Researcher: The target is a bacterial Bro-N domain-containing protein.

Target sequence: MMKRDLIVFEHERFELTGYDVWMTAGEIASLLGVTIMKVRCIINRMRSQLAVNLDLISKYDLLESGYKDELYNLECVIAISYHVHTGLASEFRRWICDRVTRRKERAMIVYL

Starting nanobody: QVQLQESGGGVVGPGGSLRLACAFSGRVRSLYEMAWFRQTPGEERDFVAAIEGRRGIISYGDFVEGRFTITRDNAKNTVNLQMNFLKPEDTADYYCAAHVRLLDGTVRYYWGQGTQVTVSS

Co-folded model of the target and the binder:
């Protein structure tokens, strides 16, 4: 089985398990507090609009049972989150943005 | 064997209401979600609503805009779709779907035969 990292919401916070994030539609649905079928609908719409090249940012994981499941990287998870209108999705987007900009805020505080 | 049976379709005027029902039957290890989709001829199925089995999380398609409500009966073998303020654009075949884990552990999607909703202008 392929090793991969996830984003999870546990103990009232978002956490990364590592840097190589690949998530199934079901895992994304749990993260964002929506149904799997809503996530699949968003993915299908994004694929048809060619707004994100899903062939370059997704991969299949073959299970021993012989069925396939699509995995979506962090960029795709973030893109899906902007189509979801739940409190968890809003907090997830805020959490992502905070991680990108946190270093600059701390540098400013130091020079007071 | 897993089966889904839709009912409640019909003809209604604009602004009217209909209530669809979907009965799930068969033995499964887990019932993950039940959902409604709709389809017009020549188009792909469009997502209407879903309800997750364990936590009861609900999702709607964007076009619903608060007009439809999905609920689950206490028996948990039937889901309903209350459709209010119907528009001619809502005319379609409405399909029930179920996402399940079978007794052998296989994960499958099942579809009903569909029920026609016609909103005449």
């Amino acid at each position: 089985m392929m090793k991969r990292d996830l984003i999870v919401f546990e103990h009232e916070r978002f956490e990364l398990t590592g840097y190589d994030v690949w998530m199934t539609a079901g895992e994304i649905a749990s993260l964002l507090g929506v149904t799997i079928m809503k996530v699949r609908c968003i993915i299908n719409r994004m694929r048809s609009q060619l707004a994100v090249n899903l062939d370059l940012i997704s991969k299949y994981d073959l299970l021993e049972s012989g069925y396939k499941d699509e995995l979506y990287n962090l960029e795709c998870v973030i893109a899906i989150s902007y189509h979801v209108h739940t409190g968890l999705a809003s907090e997830f987007r805020r959490w992502i943005c905070d991680r990108v900009t946190r270093r600059k805020e701390r540098a400013m505080i130091v020079y007071l | 064997q897993v089966q889904l049976q839709e009912s409640g379709g019909g003809v209604v005027g604009p602004g009217g209401s209909l209530r669809l029902a979907c009965a799930f039957s068969g033995r499964v290890r887990s019932l993950y979600e039940m959902a409604w989709f709709r389809q017009t001829p020549g188009e792909e199925r469009d997502f209407v609503a879903a309800i997750e089995g364990r936590r009861g999380i609900i999702s709607y398609g964007d076009f619903v805009e608060g007009r439809f409500t999905i609920t689950r009966d206490n028996a948990k073998n039937t889901v309903n779709l209350q459709m209010n303020f119907l528009k001619p654009e809502d005319t379609a075949d409405y399909y029930c779907a179920a996402h399940v884990r079978l007794l052998d552990g296989t994960v499958r999607y099942y579809w009903g035969q569909g029920t026609q909703v016609t909103v005449s202008s």

Modeller: All structures and binding effects here are model predictions, not experimental findings.

Researcher: Numbering sequentially along each chain, would the nanobody mutations E33H+S59L be an upgrade?

Modeller: No, a large predicted downgrade, with no reliable pose. The binder's E33, in CDR1, hydrogen-bonds to the backbone of target I36 and M37. Its S59, in CDR2, bonds to target T35's side chain and backbone. Leucine lacks that hydroxyl and histidine lacks the carboxylate, so either could be responsible.

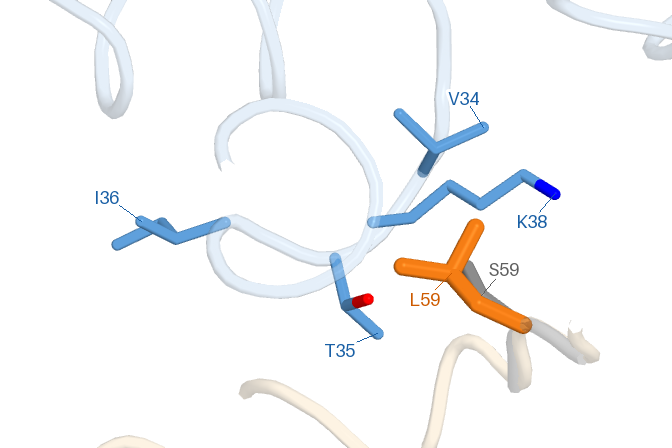
S59L overlaid on the earlier pose near T35 and K38, with the old side chain gray, the new orange and target residues blue, as throughout. These views use one predicted model apiece and draw its polar contacts as dashes; some don't hold up in repeat predictions, and the text doesn't count them.

Researcher: Does R55Y+S59P+Y109W improve or spoil binding?

Modeller: It spoils predicted binding badly, leaving placement uncertain. Binder R55 only grazes target S30, but proline removes S59's hydroxyl, and tryptophan may disturb CDR3, where Y109 lies against target M37 and hydrogen-bonds to R40.

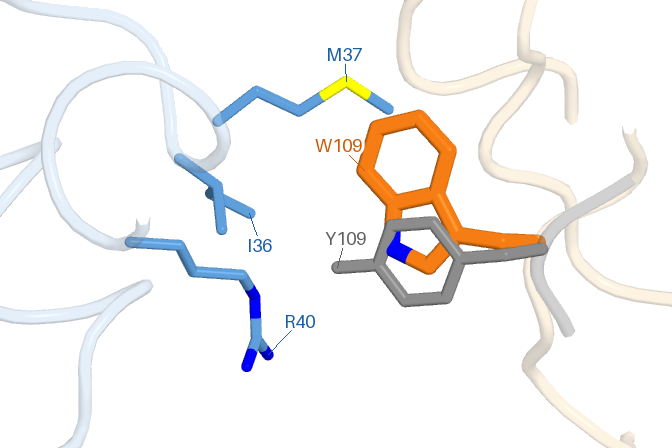
Y109W overlaid on the earlier pose, with target M37 and R40.

Researcher: Is I57N+Y109I stronger or weaker than the best design so far?

Modeller: Predicted weaker, with no dependable pose. Binder I57 in CDR2 makes a hydrophobic contact with target V34, which polar asparagine probably suits less. Y109's hydroxyl also goes, so the blame is unclear.

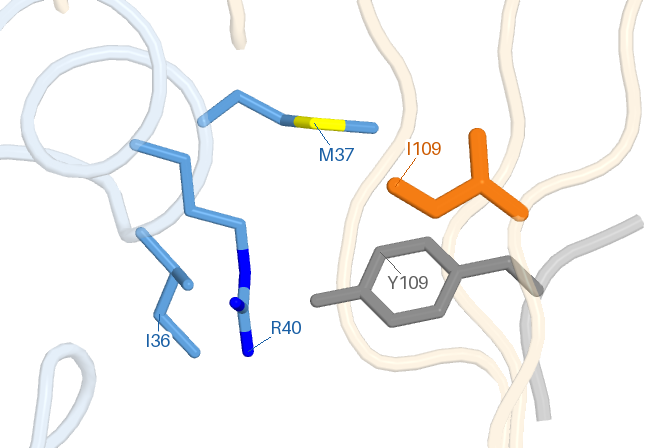
Y109I with target I36, M37 and R40.

Researcher: Would S59T+Y109P be an upgrade?

Modeller: No, a steep predicted downgrade, without a settled pose. Threonine keeps a hydroxyl but adds a methyl that might crowd target T35, while proline removes the ring resting on target M37.

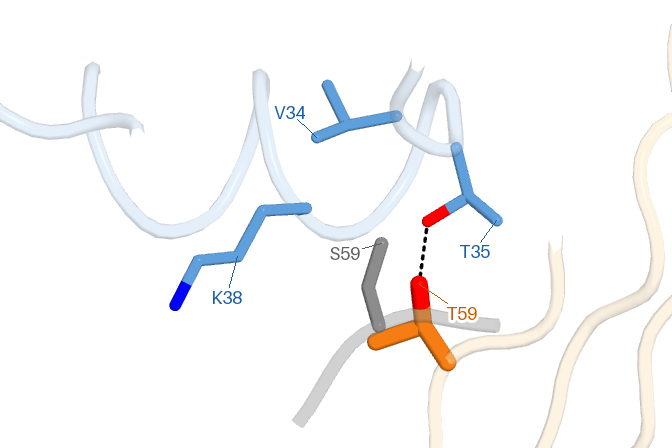
S59T with target V34, T35 and K38.

Researcher: Does A50P+I51P+R55T help or hurt?

Modeller: It hurts predicted binding greatly, and the docking is unresolved. Binder A50 sits against target T35, while I51 and R55 are marginal contacts. Consecutive prolines plausibly distort the start of CDR2.

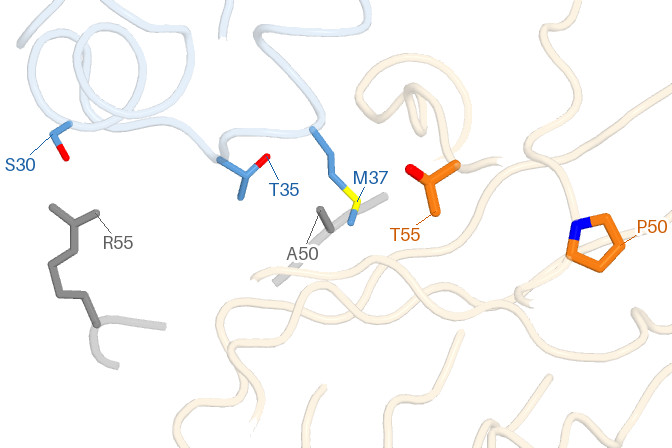
A50P+R55T overlaid on the earlier pose, with target S30, T35 and M37.

Researcher: Is I57L+S59G stronger or weaker?

Modeller: Weaker in the model, with no trustworthy pose. Leucine reshapes the side chain meeting target V34, and glycine gives up the hydroxyl beside target T35.

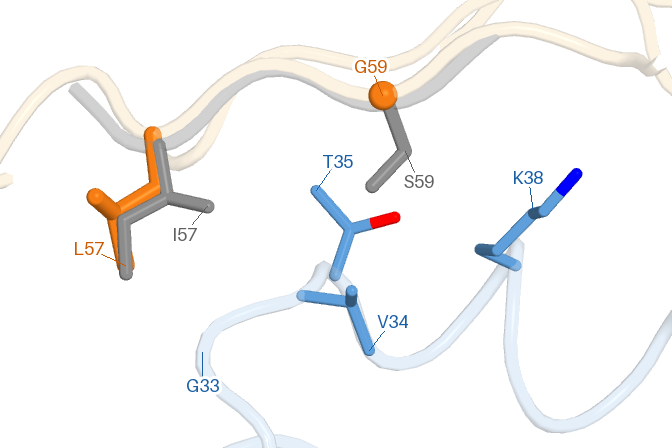
I57L+S59G overlaid on the earlier pose, with target V34, T35 and K38.

Researcher: Suppose we swap in A35R+I57L. An upgrade?

Modeller: No, a predicted downgrade, again without a clear placement. The binder's small A35 touches target M37, and a long, charged arginine probably fits poorly there, though I57L could contribute.

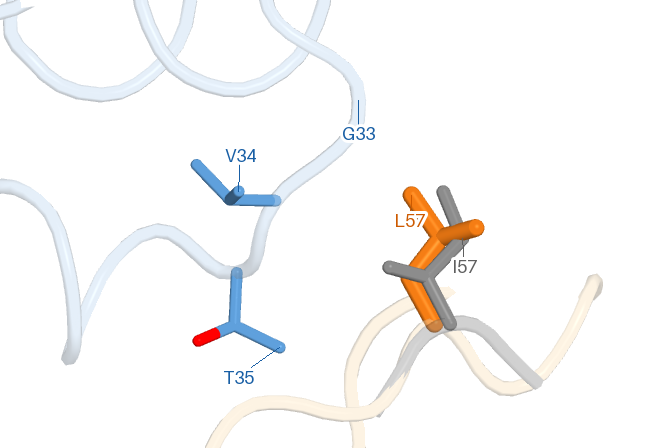
I57L overlaid on the earlier pose, with target G33, V34 and T35.

Researcher: Does I51T+I57N improve or spoil binding?

Modeller: The prediction is that it spoils it, and the pose is uncertain. Both CDR2 isoleucines turn polar. I51 only brushes target T35, so I suspect I57's contact with target V34, or the loop's own packing.

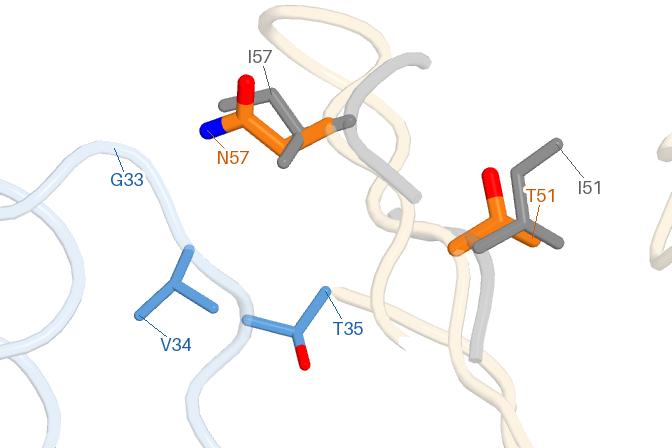
I51T+I57N with target G33, V34 and T35.

Researcher: Is I51L+R55W stronger or weaker?

Modeller: Predicted far weaker, with no convincing pose. The original residues only skim target T35 and S30, so their contacts don't explain it.

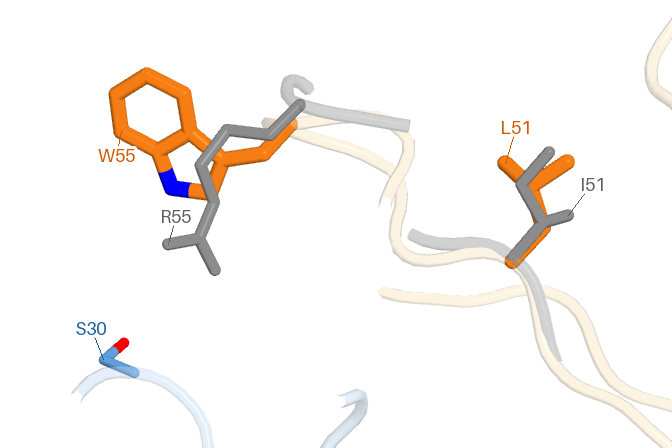
I51L+R55W overlaid on the earlier pose, with target S30.

Researcher: Would E52N+R55K be an upgrade?

Modeller: Yes, a predicted upgrade, and it becomes the best design so far. In CDR2, N52 grazes target T35 just as glutamate did, and K55 loses the faint touch on target S30. The contacts offer no reason for the gain.

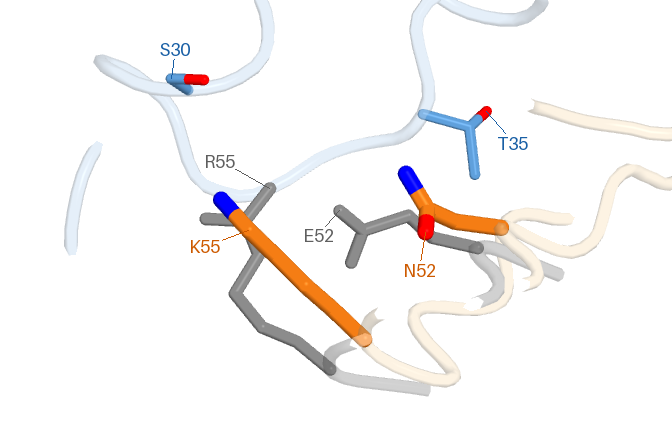
E52N+R55K with target S30 and T35.

Researcher: Added to that, does G105I+V107E help or hurt?

Modeller: It helps in the model, so both CDR3 mutations stay. Binder position 105 trades a faint contact with target Y67 for one with S65, and 107 has no consistent partner before or after. The cause remains unclear.

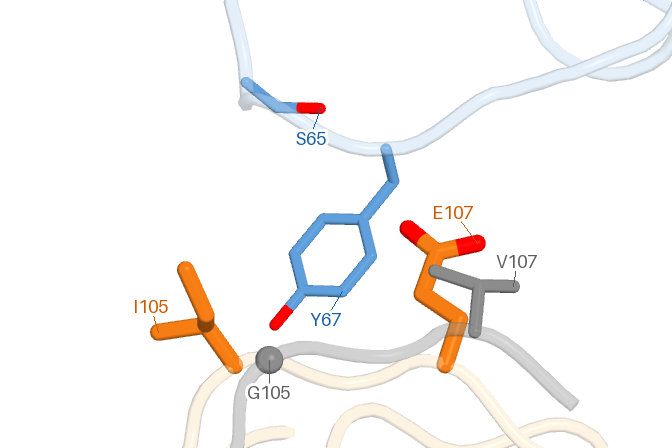
G105I+V107E with target S65 and Y67.

Researcher: Is E33D+A35E stronger or weaker than the best design so far?

Modeller: Much weaker by prediction, and not reliably placed. Aspartate shortens the acid reaching the target's I36 and M37 backbone, while glutamate puts a charge against M37's nonpolar side chain, which is probably costly.

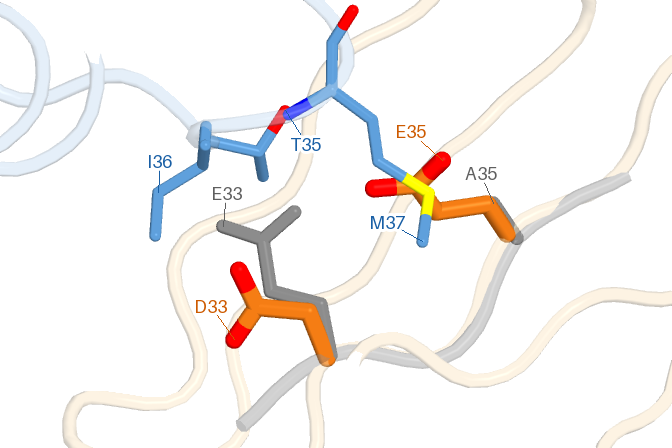
E33D+A35E overlaid on the earlier pose, with target T35, I36 and M37.

Researcher: Would E33G+I58L+A97G be an upgrade?

Modeller: No, a large computed downgrade, with the pose in doubt. Binder I58 and A97 scarcely reach target T35 and M37, so losing E33's backbone-binding carboxylate is the likeliest cause.

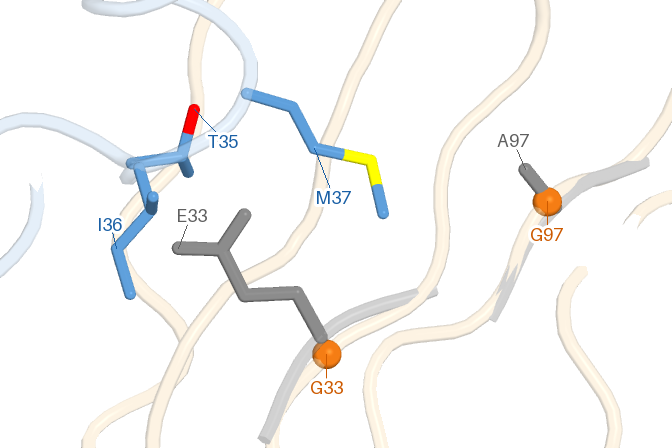
E33G+A97G overlaid on the earlier pose, with target T35, I36 and M37.

Researcher: Does E33D+H99L+Y109I improve or spoil binding?

Modeller: It improves predicted binding, and all three carry forward. D33 keeps the hydrogen bonds to the target's I36 and M37 backbone. In CDR3, histidine 99 only brushed target I36 and M37, whereas leucine nestles against I36 and R40. I109 holds target M37 but lets go of R40.

Binder Y32, F37 and A50 gain contacts with target I36, C41 and M37 respectively, while binder D62 loses its salt bridge to target R45. Better hydrophobic packing may explain the gain, though no mutation is isolated. E33D and Y109I are tolerated here, which casts suspicion on their earlier partners, A35E and I57N.

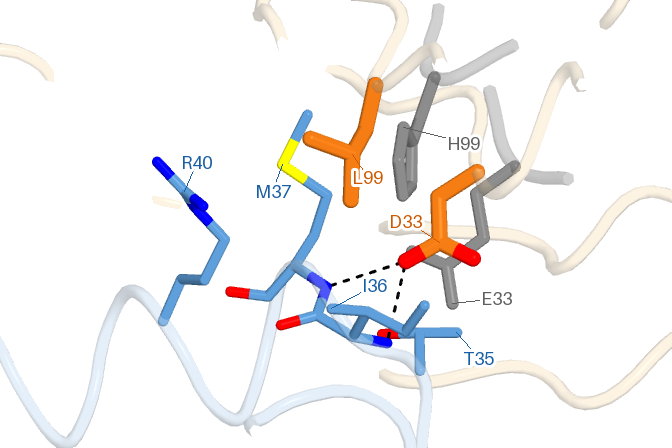
E33D+H99L with target T35, I36, M37 and R40.

Researcher: Is I58T+L102D stronger or weaker?

Modeller: Predicted stronger, making it the best design so far. Binder position 58 still only skims target T35, and 102 has no lasting contact either way. Polar side chains may suit these spots, but the contacts don't show why.

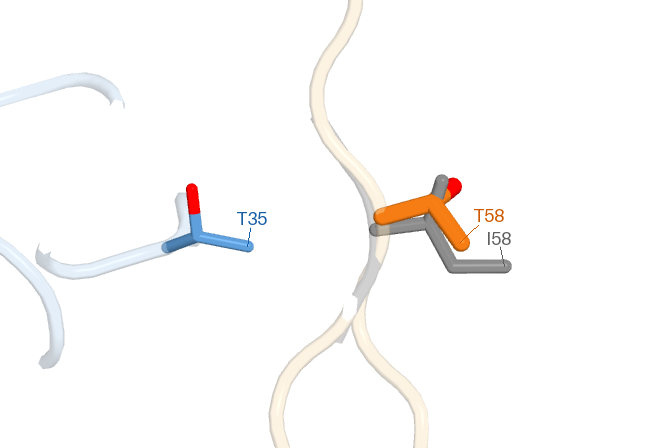
I58T with target T35.

Researcher: Would S59T+I109K be an upgrade?

Modeller: No, a large predicted downgrade. T59 bonds to target T35's side chain but no longer its backbone, and binder Y60 loses its backbone bond to target K38. By now I109 touches target M37 and R40; lysine keeps only M37, perhaps repelled by the arginine. Binder L99 shifts from R40 to M37, F47 leaves M37, and R29 meets target Y67, evidently without compensating.

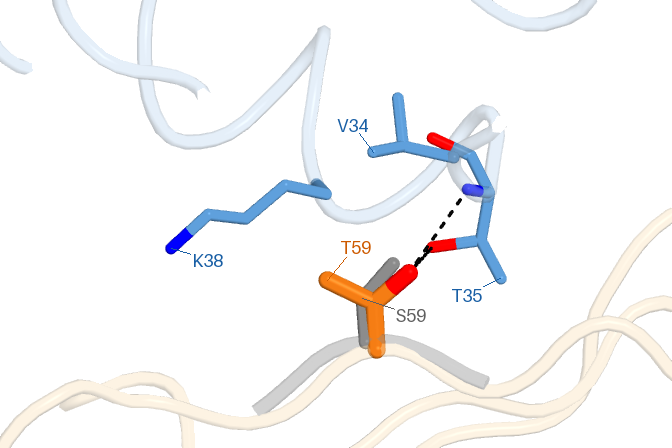
S59T with target V34, T35 and K38.

Researcher: Does E107V+I109F help or hurt?

Modeller: It hurts badly in the model. In the best design so far, binder E107 has a salt bridge to target R40, which valine cannot make. F109 keeps target M37 but loses R40, and binder R101's salt bridge to target D69 disappears. Lost charge pairing is a plausible cause.

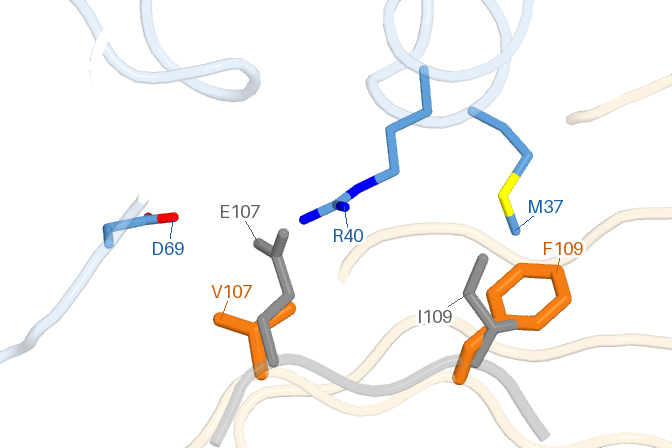
E107V+I109F with target M37, R40 and D69.

Researcher: Is A35L+I57Y+T58Q stronger or weaker?

Modeller: Predicted far weaker, with no secure pose. All three side chains grow, and leucine against target M37 or tyrosine against target V34 may overcrowd the interface.

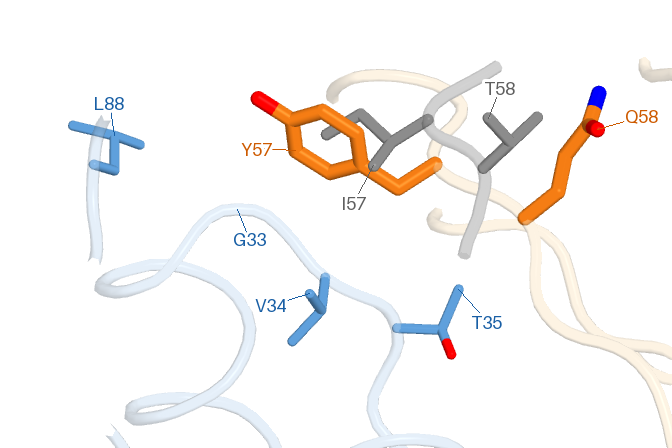
I57Y+T58Q with target V34, T35 and L88.

Researcher: Which design is best overall?

Modeller: The one carrying E33D+E52N+R55K+I58T+H99L+L102D+G105I+V107E+Y109I. It is predicted to bind far better than the start, with a confidently modelled interface.

Final sequence: QVQLQESGGGVVGPGGSLRLACAFSGRVRSLYDMAWFRQTPGEERDFVAAINGRKGITSYGDFVEGRFTITRDNAKNTVNLQMNFLKPEDTADYYCAALVRDLDITERIYWGQGTQVTVSS

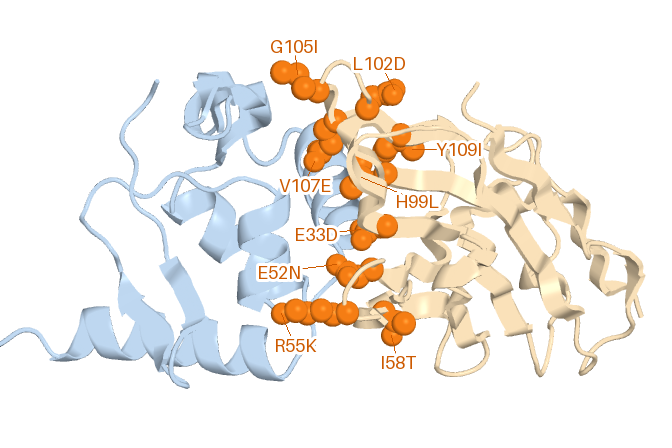
The final complex, with the target pale blue, the binder pale orange and side chains differing from the start as orange spheres.

Researcher: What does this target want from a binder?

Modeller: The predictions favor a nonpolar cradle for the target's helical I36, M37 and C41: small alanines at binder 35 and 50, aromatics at 32, 37 and 47, and aliphatic L99 and I109. Binder I57 covers target V34, and I105 rests against target Y67.

They also favor precise polar anchors: an acid at binder 33 for the I36 and M37 backbone, serine at 59 for T35, and Y60's backbone for K38. Binder E107 and R101 pair with target R40 and D69.

They disfavor variants that replace S59 or I57, put bulk or charge at 35, remove the acid at 33 or 107, add prolines to CDR2, or place lysine at 109. Every variant combines mutations, so these single-position preferences remain inferences.